# Reading an antibody interface on a Bacillales cytosolic protein

The surface this antibody Fv covers is mostly helical, with nonpolar side chains, several acidic residues and short stretches of loop. It belongs to a cytosolic protein from Bacillales.

Target: MERMSFLDVKDLLRTFGIFIYTGDAIADCELMEDELKELHQAGLIPDQDLYRFALLTIRKRISDIKQNRRFTR

Starting design: VH: QVQLVQSGAEVKKPGSSVKVSCKASGYTLRIYVIHWVRQAPGQGLEWMGIIIPLLGLAYYNQRFKGRVTITADESTSTAYMELSSLRSEDTAVYYCARSGNGSYALAYWGQGTLVTVSS VL: DIVMTQTPLSLSVTPGQPASISCRSSQSLVSSRGTSMLHWYLQKPGQSPQLLIYKVSNRFSGVPDRFSGSGSGTDFTLKISRVEAEDVGVYYCMQDFSSPLTFGQGTKLEIK

Backbone model:
């Protein structure tokens, strides 16, 4: 199964009317994780593989942001 | 302005199928999920399922699994709900509804389609 | 399935008087974000349902401020501070905490 891009996950949340913009990229990603978990728990995105790949995509984005910040300090 | 316009009333025999359409205007269908909800005469509301047009994926209330199919056609901005093996208890008004901004509550509703199943 | 129970099932109110409708869920509706996934709808005679209140207490666009919602967990209340003739119809609570989405059985509001 191909992974969803970060933009794909963002678009998926947007289809549910979920628009996240706090001005902090890590805070935005953490809110995206929370909303995705709620949708999965509610059974509105029940597919376990889709949920897991979307969640991993968000977590990879967080990791990439944190790694970039360490290299630029 | 967001509008969901549904196909007209239908009278069906038991054992047949019905396909109700829901045409979206005022926004691009791909952008928002669509739910289907029905209401039997004199009764409350019953959720049937959801489609995520962006992914072409639909999920169903297990009560209807095997009998309900929800699809979307982006080229015509239309969602469809098909209910097969109809019974008299399937007589109801069928609604499509779209999520709102800031939550997935059912903010915008179609006008409803009466499906009457009579022997 | 989460069972949503409304009381009363019907309500007759003199114009200008308050009204209160209760909704109780068979299990907690509190999400991981600490909000309860409970919404209120009005179905006016001959019309489709319309969203009034989402996530307990947030009024949907265009909904008058005489409508308010409160509660958490399993017990929720919709209040109308001063009932008007246009408020006639059937009120439903709905949860989207867990699939299948379920509605209360409805509360019919009439004017005396």
């Amino acid at each position: 199964m191909e992974r969803m891009s970060f933009l794909d996950v963002k678009d998926l949340l947007r289809t549910f009317g979920i628009f996240i913009y706090t001005g902090d990229a890590i805070a935005d990603c953490e809110l995206m994780e929370d909303e995705l978990k709620e949708l999965h728990q509610a059974g509105l995105i029940p597919d376990q593989d889709l949920y897991r790949f979307a969640l991993l995509t968000i977590r990879k984005r967080i990791s990439d942001i944190k790694q970039n910040r360490r290299f630029t300090r | 302005q967001v509008q969901l316009v549904q196909s007209g009333a239908e009278v069906k025999k038991p054992g047949s199928s019905v396909k109700v359409s829901c045409k979206a205007s005022g926004y691009t269908l791909r952008i928002y999920v669509i739910h289907w909800v029905r209401q039997a005469p004199g009764q409350g509301l019953e959720w049937m399922g959801i489609i995520i047009p962006l992914l072409g994926l639909a999920y169903y209330n297990q009560r209807f699994k095997g009998r309900v199919t929800i699809t979307a056609d982006e080229s015509t901005s239309t969602a469809y709900m098909e209910l097969s093996s109809l019974r008299s208890e399937d007589t109801a008004v069928y609604y499509c509804a779209r999520s709102g901004n800031g939550s997935y509550a059912l903010a915008y509703w179609g006008q409803g389609t009466l499906v009457t199943v009579s022997s | 399935d989460i069972v949503m129970t409304q009381t009363p099932l019907s309500l007759s109110v003199t114009p200008g008087q308050p009204a209160s409708i209760s909704c109780r869920s068979s299990q907690s509706l509190v999400s991981s974000r600490g909000t309860s996934m409970l919404h209120w709808y009005l179905q006016k005679p001959g019309q489709s349902p319309q969203l009034l209140i989402y996530k307990v207490s947030n009024r949907f666009s265009g909904v008058p401020d005489r409508f308010s919602g409160s509660g958490s967990g399993t017990d929720f209340t919709l209040k109308i501070s001063r009932v008007e003739a246009e408020d006639v119809g059937v009120y439903y609570c709905m949860q989207d905490f867990s699939s299948p989405l379920t509605f209360g059985q409805g509360t019919k509001l009439e004017i005396k």

All structures and binding changes here are computed, and none has been checked by experiment. Binder residues are marked VH or VL, and unmarked residues are the target's. Numbering is sequential along each chain.

## The loops around R14, A42 and P46

Design 1 makes VH Y59E/VL F97S. VH Y59 rests on P46, while VL F97 grazes Q41 and A42. Is this an improvement or a regression from the start?

Result: A predicted regression. The complex cannot be modelled with confidence, so contacts offer no explanation.

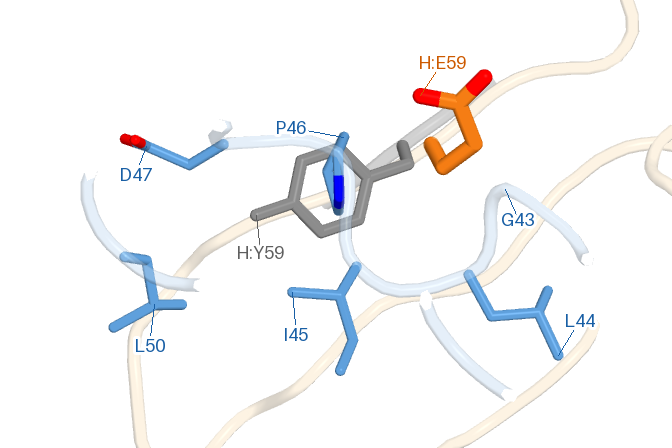
VH Y59E near target L44 and P46, with the old side chain gray, the new one orange and target residues blue. The close-ups each come from a single predicted structure, whose polar contacts are dashed; the text counts only contacts that most of the models share.

Design 2 makes VH I31D, at a residue whose backbone hydrogen-bonds to that of T15. What's the binding verdict?

Result: Indifferent, with no real change predicted, so the start remains the running best. The aspartate forms a salt bridge with R14, but the T15 bond and the contact of VH Y104 with F16 disappear, perhaps cancelling the gain.

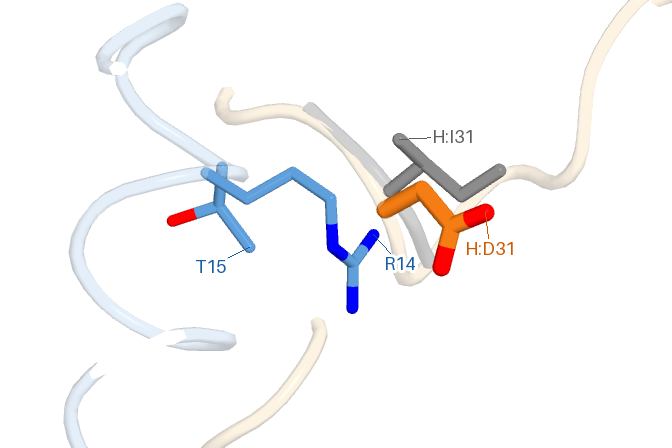
VH I31D beside target R14 and T15.

Design 3 makes VL S98L, where the serine just reaches A42. What is it likely to do to binding?

Result: Likely nothing, as predicted binding stays about the same. Leucine only skims Q41 and A42, apparently burying little, and VH Y104 loses its nonpolar contacts. The edit is not kept.

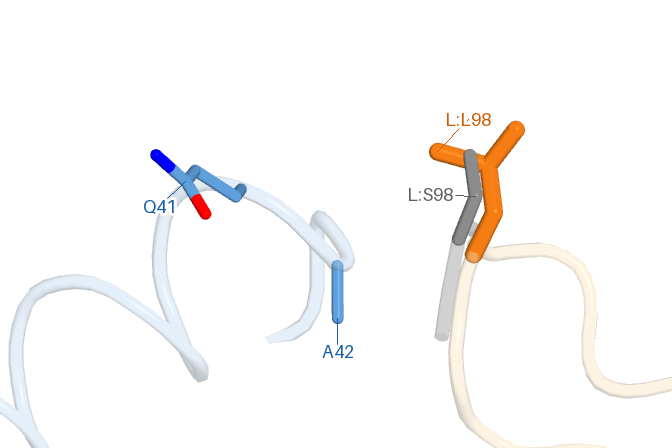
VL S98L beside target Q41 and A42.

## The VH loops over T15 and F16

Design 4 makes VH L54R/VH G100S. The leucine lies against D11, L12 and T15, and the glycine brushes F16 and G17. Improvement or regression?

Result: A large predicted regression, with no reliable model of the complex. Lost nonpolar packing or crowding at the glycine could be responsible.

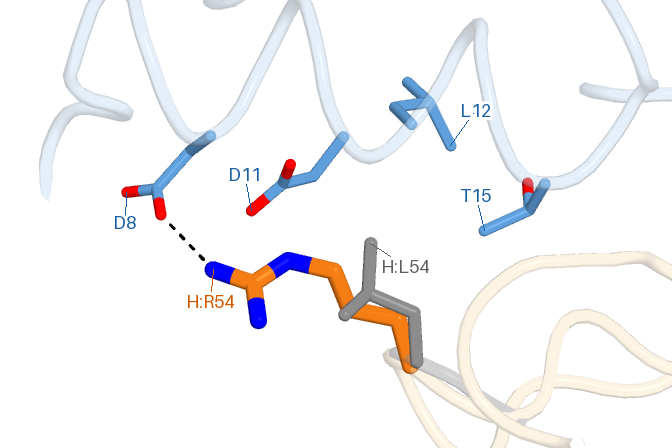
VH L54R among target D11, L12 and T15.

Design 5 makes VH I31D/VH S99P. Both old residues hydrogen-bond to the T15 backbone, and the serine also touches F16. What's the verdict?

Result: Favorable, with stronger predicted binding, and this becomes the running best. The aspartate pairs with R14, the proline sits against F16, and VH Y104 trades F16 and L44 for a hydrogen bond to E35. Since the aspartate alone is neutral, the proline probably makes the difference.

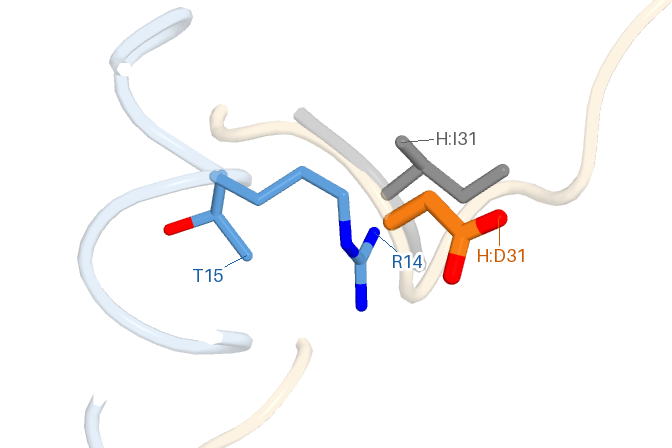
VH I31D with target R14 and T15.

## The E38 side and the L50 edge

Design 6 makes VL M37N, replacing a methionine that has no lasting target contact. What is it likely to do to binding?

Result: It is predicted to enhance it, and the edit is carried forward. Asparagine hardly reaches E38, but VL K55 gains a salt bridge to it, and VH Y104 leaves E35 to regain F16 and L44. The benefit seems indirect, perhaps from letting neighbours settle.

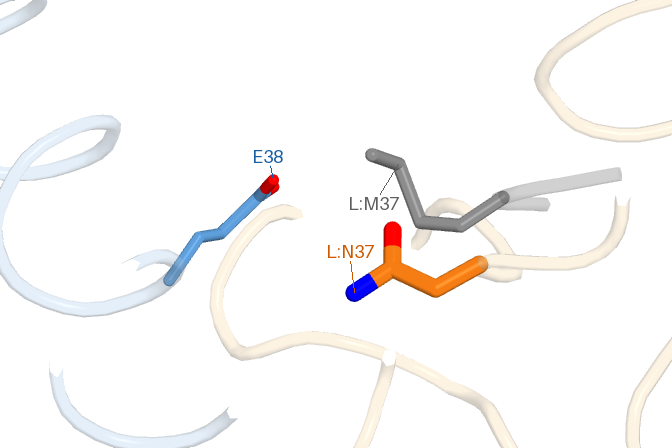
VL M37N near target E38.

Design 7 makes VH L57W/VH G102T. The leucine grazes L50, and the glycine shares a backbone hydrogen bond with G17. Does this improve on the running best or fall behind?

Result: It is predicted to fall behind. Tryptophan covers D47 and L50, but VH L55 loses L50, VL F97 loses Q41, and the G17 bond breaks. The new packing may not repay those losses.

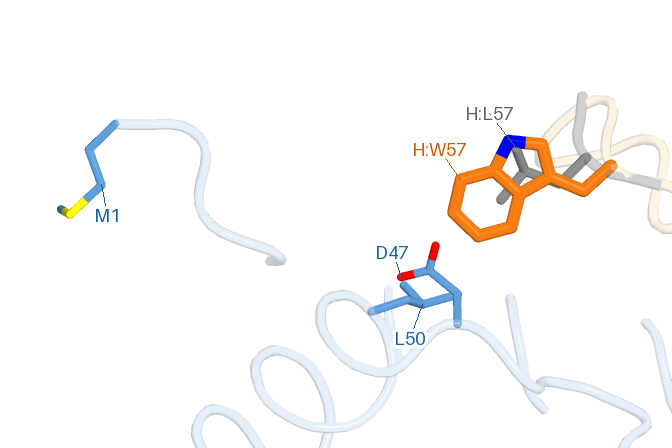
VH L57W near target M1, D47 and L50.

## The CDR3 loops and their neighbours

Design 8 makes VH P99S, returning serine to the place where proline meets F16. What's the binding verdict?

Result: Unfavorable, with far weaker predicted binding. Serine recovers its T15 hydrogen bond but no longer touches F16, and VL K55 loses E38. This isolates the proline's value, which plausibly comes from a nonpolar ring that also stiffens CDR-H3.

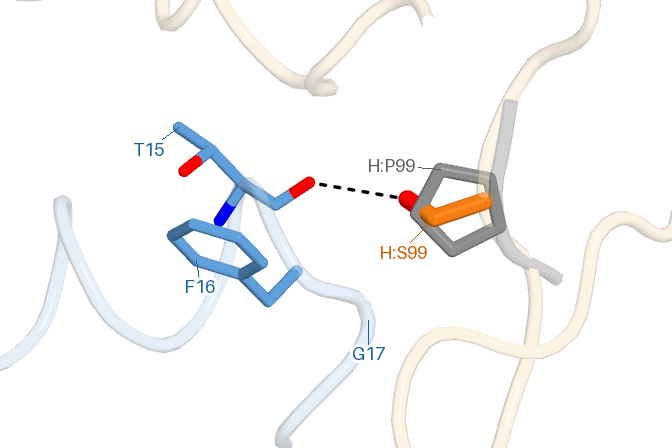
VH P99S beside target T15, F16 and G17.

Design 9 makes VH V33A/VL S99D. The valine presses on T15 and F16 and bonds to the T15 backbone. The serine bonds to the A42 backbone and touches G43. What is this likely to do to binding?

Result: It is expected to diminish it greatly. Alanine keeps the backbone bond but loses packing against T15, while the aspartate's backbone bond shifts to Q41. Either edit could contribute.

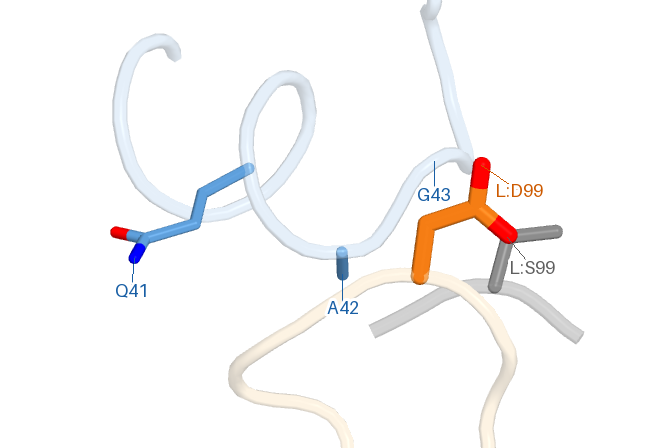
VL S99D beside target Q41, A42 and G43.

Design 10 makes VH Y104L/VL S99Y. VH Y104 nestles among F16, I18, L39 and L44 and hydrogen-bonds to E38, while VL S99 meets A42 and G43. Improvement or regression?

Result: A large predicted regression. VL Y99 preserves the serine's contacts, but leucine retains only F16 and L39. VL K55 and VL F97 also lose their partners. An underfilled hydrophobic patch is a plausible cause, though neither edit is tested alone.

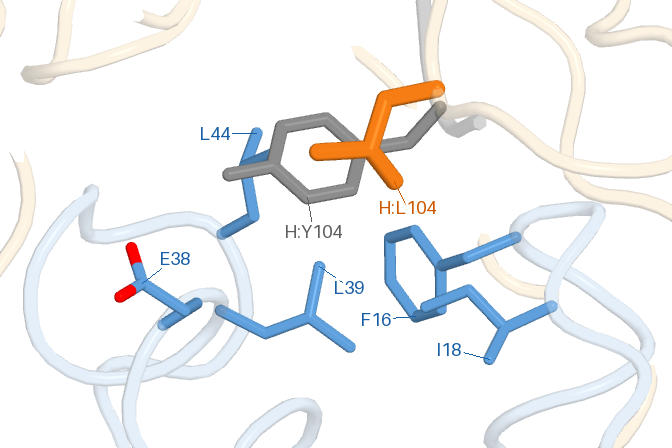
VH Y104L among target F16, I18, L39 and L44.

Design 11 makes VL F97E, replacing a ring that now leans on Q41. What's the verdict?

Result: Unfavorable, with weaker predicted binding. The glutamate lands near E38, which loses its salt bridge to VL K55. Repulsion between the acids probably outweighs new hydrogen bonds from VL S32 to E38.

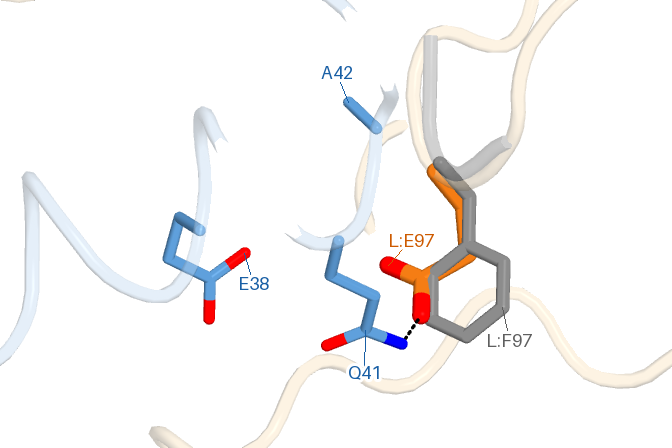
VL F97E near target E38, Q41 and A42.

Design 12 makes VH Y104F/VL N37Q. The tyrosine fills the hydrophobic patch and bonds to E38, which the asparagine lightly touches. How is binding likely to respond?

Result: It is predicted to weaken. Phenylalanine keeps F16, I18 and L44 but loses L39 and, lacking a hydroxyl, the E38 bond. The longer glutamine gains no contact in return.

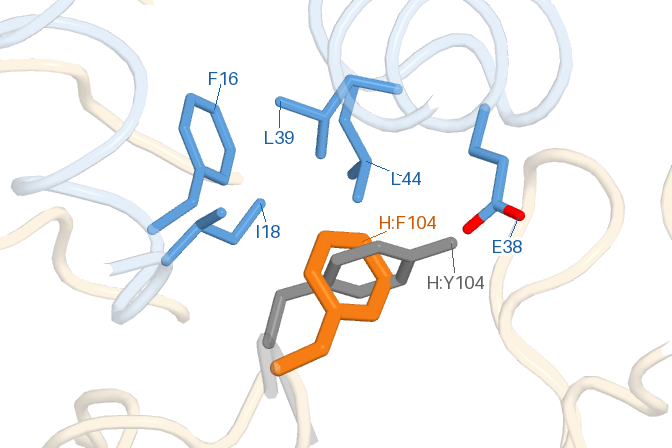
VH Y104F among target F16, I18, E38, L39 and L44.

Design 13 makes VH Y104F/VL D96M, changing the same tyrosine along with an aspartate that skims A42. Is it an improvement or a regression?

Result: A predicted improvement, and both edits join the running best. Phenylalanine contacts F16, I18, L39 and L44, although VL K55 loses E38 and VL F97 loses Q41. Methionine still only skims A42, so contacts do not explain the gain. The contrast with design 12 suggests that the partner edit matters, perhaps here by removing a charge near an acidic surface.

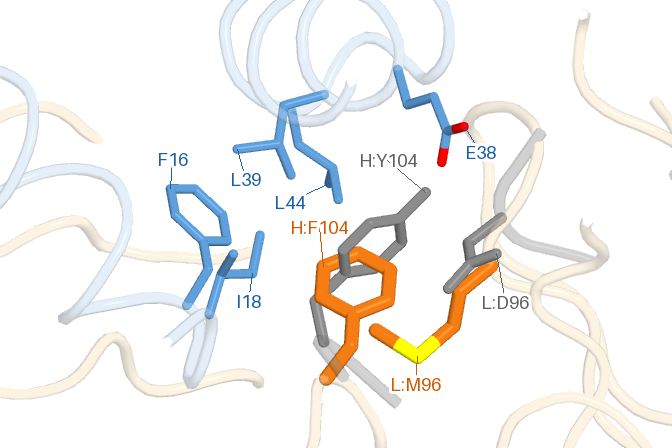
VH Y104F/VL D96M with target F16, I18, E38, L39 and L44.

## The T15 helix and the acidic rim

Design 14 makes VH V33Q/VH L55W. The valine sits against T15 and F16, and the leucine against L12 and L50. What's the binding verdict?

Result: Unfavorable, with far weaker predicted binding. Glutamine adds a hydrogen bond to T15, and tryptophan extends to M1, M4 and D8. However, VH I50 loses F16 and L44, and VH L54 loses L12, suggesting that the added bulk disturbs central packing.

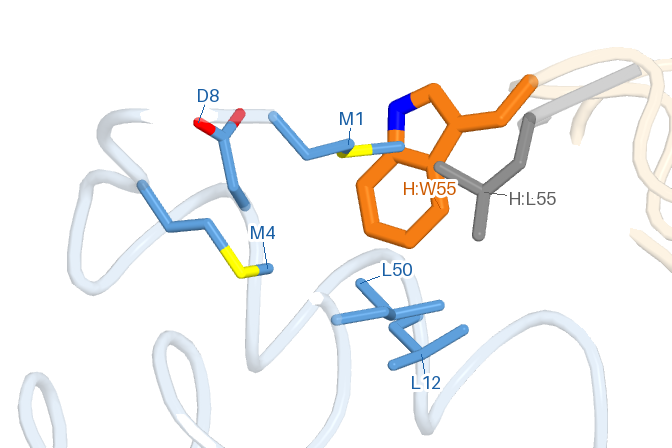
VH L55W among target M1, M4, D8, L12 and L50.

Design 15 makes VH G102Y/VL R33K. The glycine bonds to the G17 backbone, while the arginine touches D34 and forms salt bridges with E35 and E38. What is this likely to do to binding?

Result: No real change is expected, and neither edit is kept. Tyrosine gives up the G17 bond and takes over F19 from VH N101, while VH F104 loses I18. Lysine keeps D34 and E35 but not E38. Gains and losses may balance.

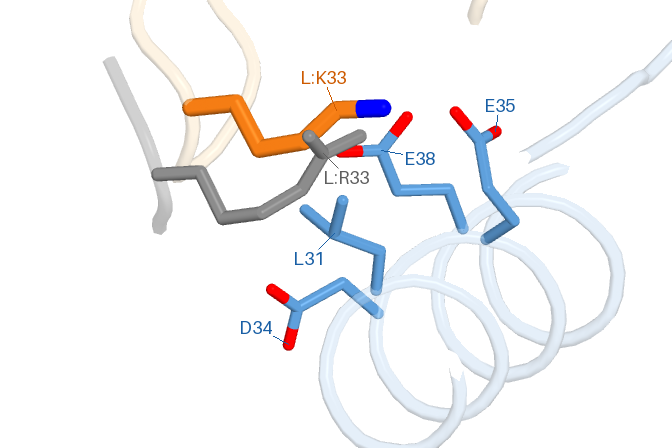
VL R33K near target D34, E35 and E38.

Design 16 makes VH V33A alone, trimming the valine that rests on T15 and F16. Improvement or regression?

Result: A predicted regression. The backbone bond survives, but both packing contacts vanish, as do VL contacts with G43 and L44. New VL contacts with E38 and Q41 apparently cannot compensate for a side chain too small for the site.

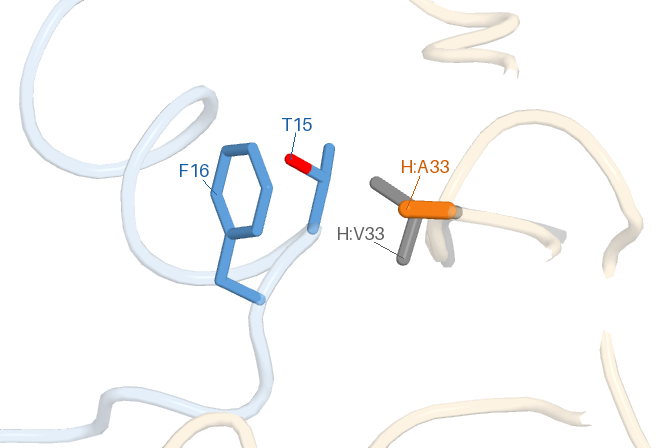
VH V33A beside target T15 and F16.

## The whole interface

Design 13 is the overall best, predicted to bind far better than the start. It carries VH I31D/S99P/Y104F and VL M37N/D96M.

Final design: VH: QVQLVQSGAEVKKPGSSVKVSCKASGYTLRDYVIHWVRQAPGQGLEWMGIIIPLLGLAYYNQRFKGRVTITADESTSTAYMELSSLRSEDTAVYYCARPGNGSFALAYWGQGTLVTVSS VL: DIVMTQTPLSLSVTPGQPASISCRSSQSLVSSRGTSNLHWYLQKPGQSPQLLIYKVSNRFSGVPDRFSGSGSGTDFTLKISRVEAEDVGVYYCMQMFSSPLTFGQGTKLEIK

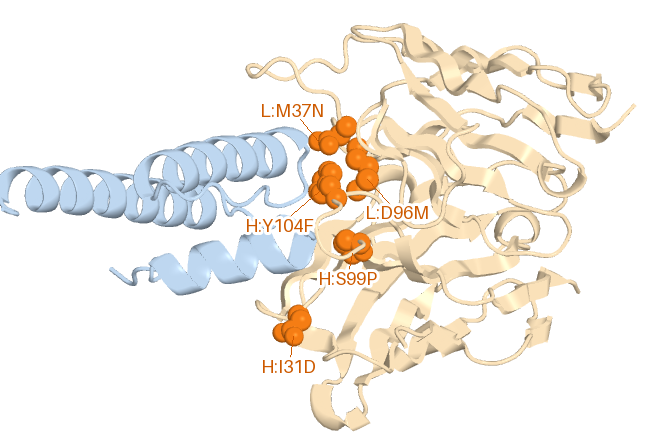
The final complex, with the target pale blue, the binder pale orange and side chains that differ from the start as orange spheres.

The predictions favor close nonpolar packing around F16 and L44: proline at VH 99, an aromatic ring at VH 104 and valine at VH 33, supported by VH I50, with VH L54 and VH L55 over L12. Backbone hydrogen bonds to T15, G17 and A42 surround this core. At the edges, a basic residue at VL 33 meets E35, and VH D31 pairs with R14, though that edit brings no predicted gain alone. Asparagine at VL 37 is favored despite little direct contact, as is methionine at VL 96 when paired with VH F104.

The predictions disfavor an acid near E38, alanine at VH 33, and bulky replacements that win peripheral contacts at the expense of existing packing.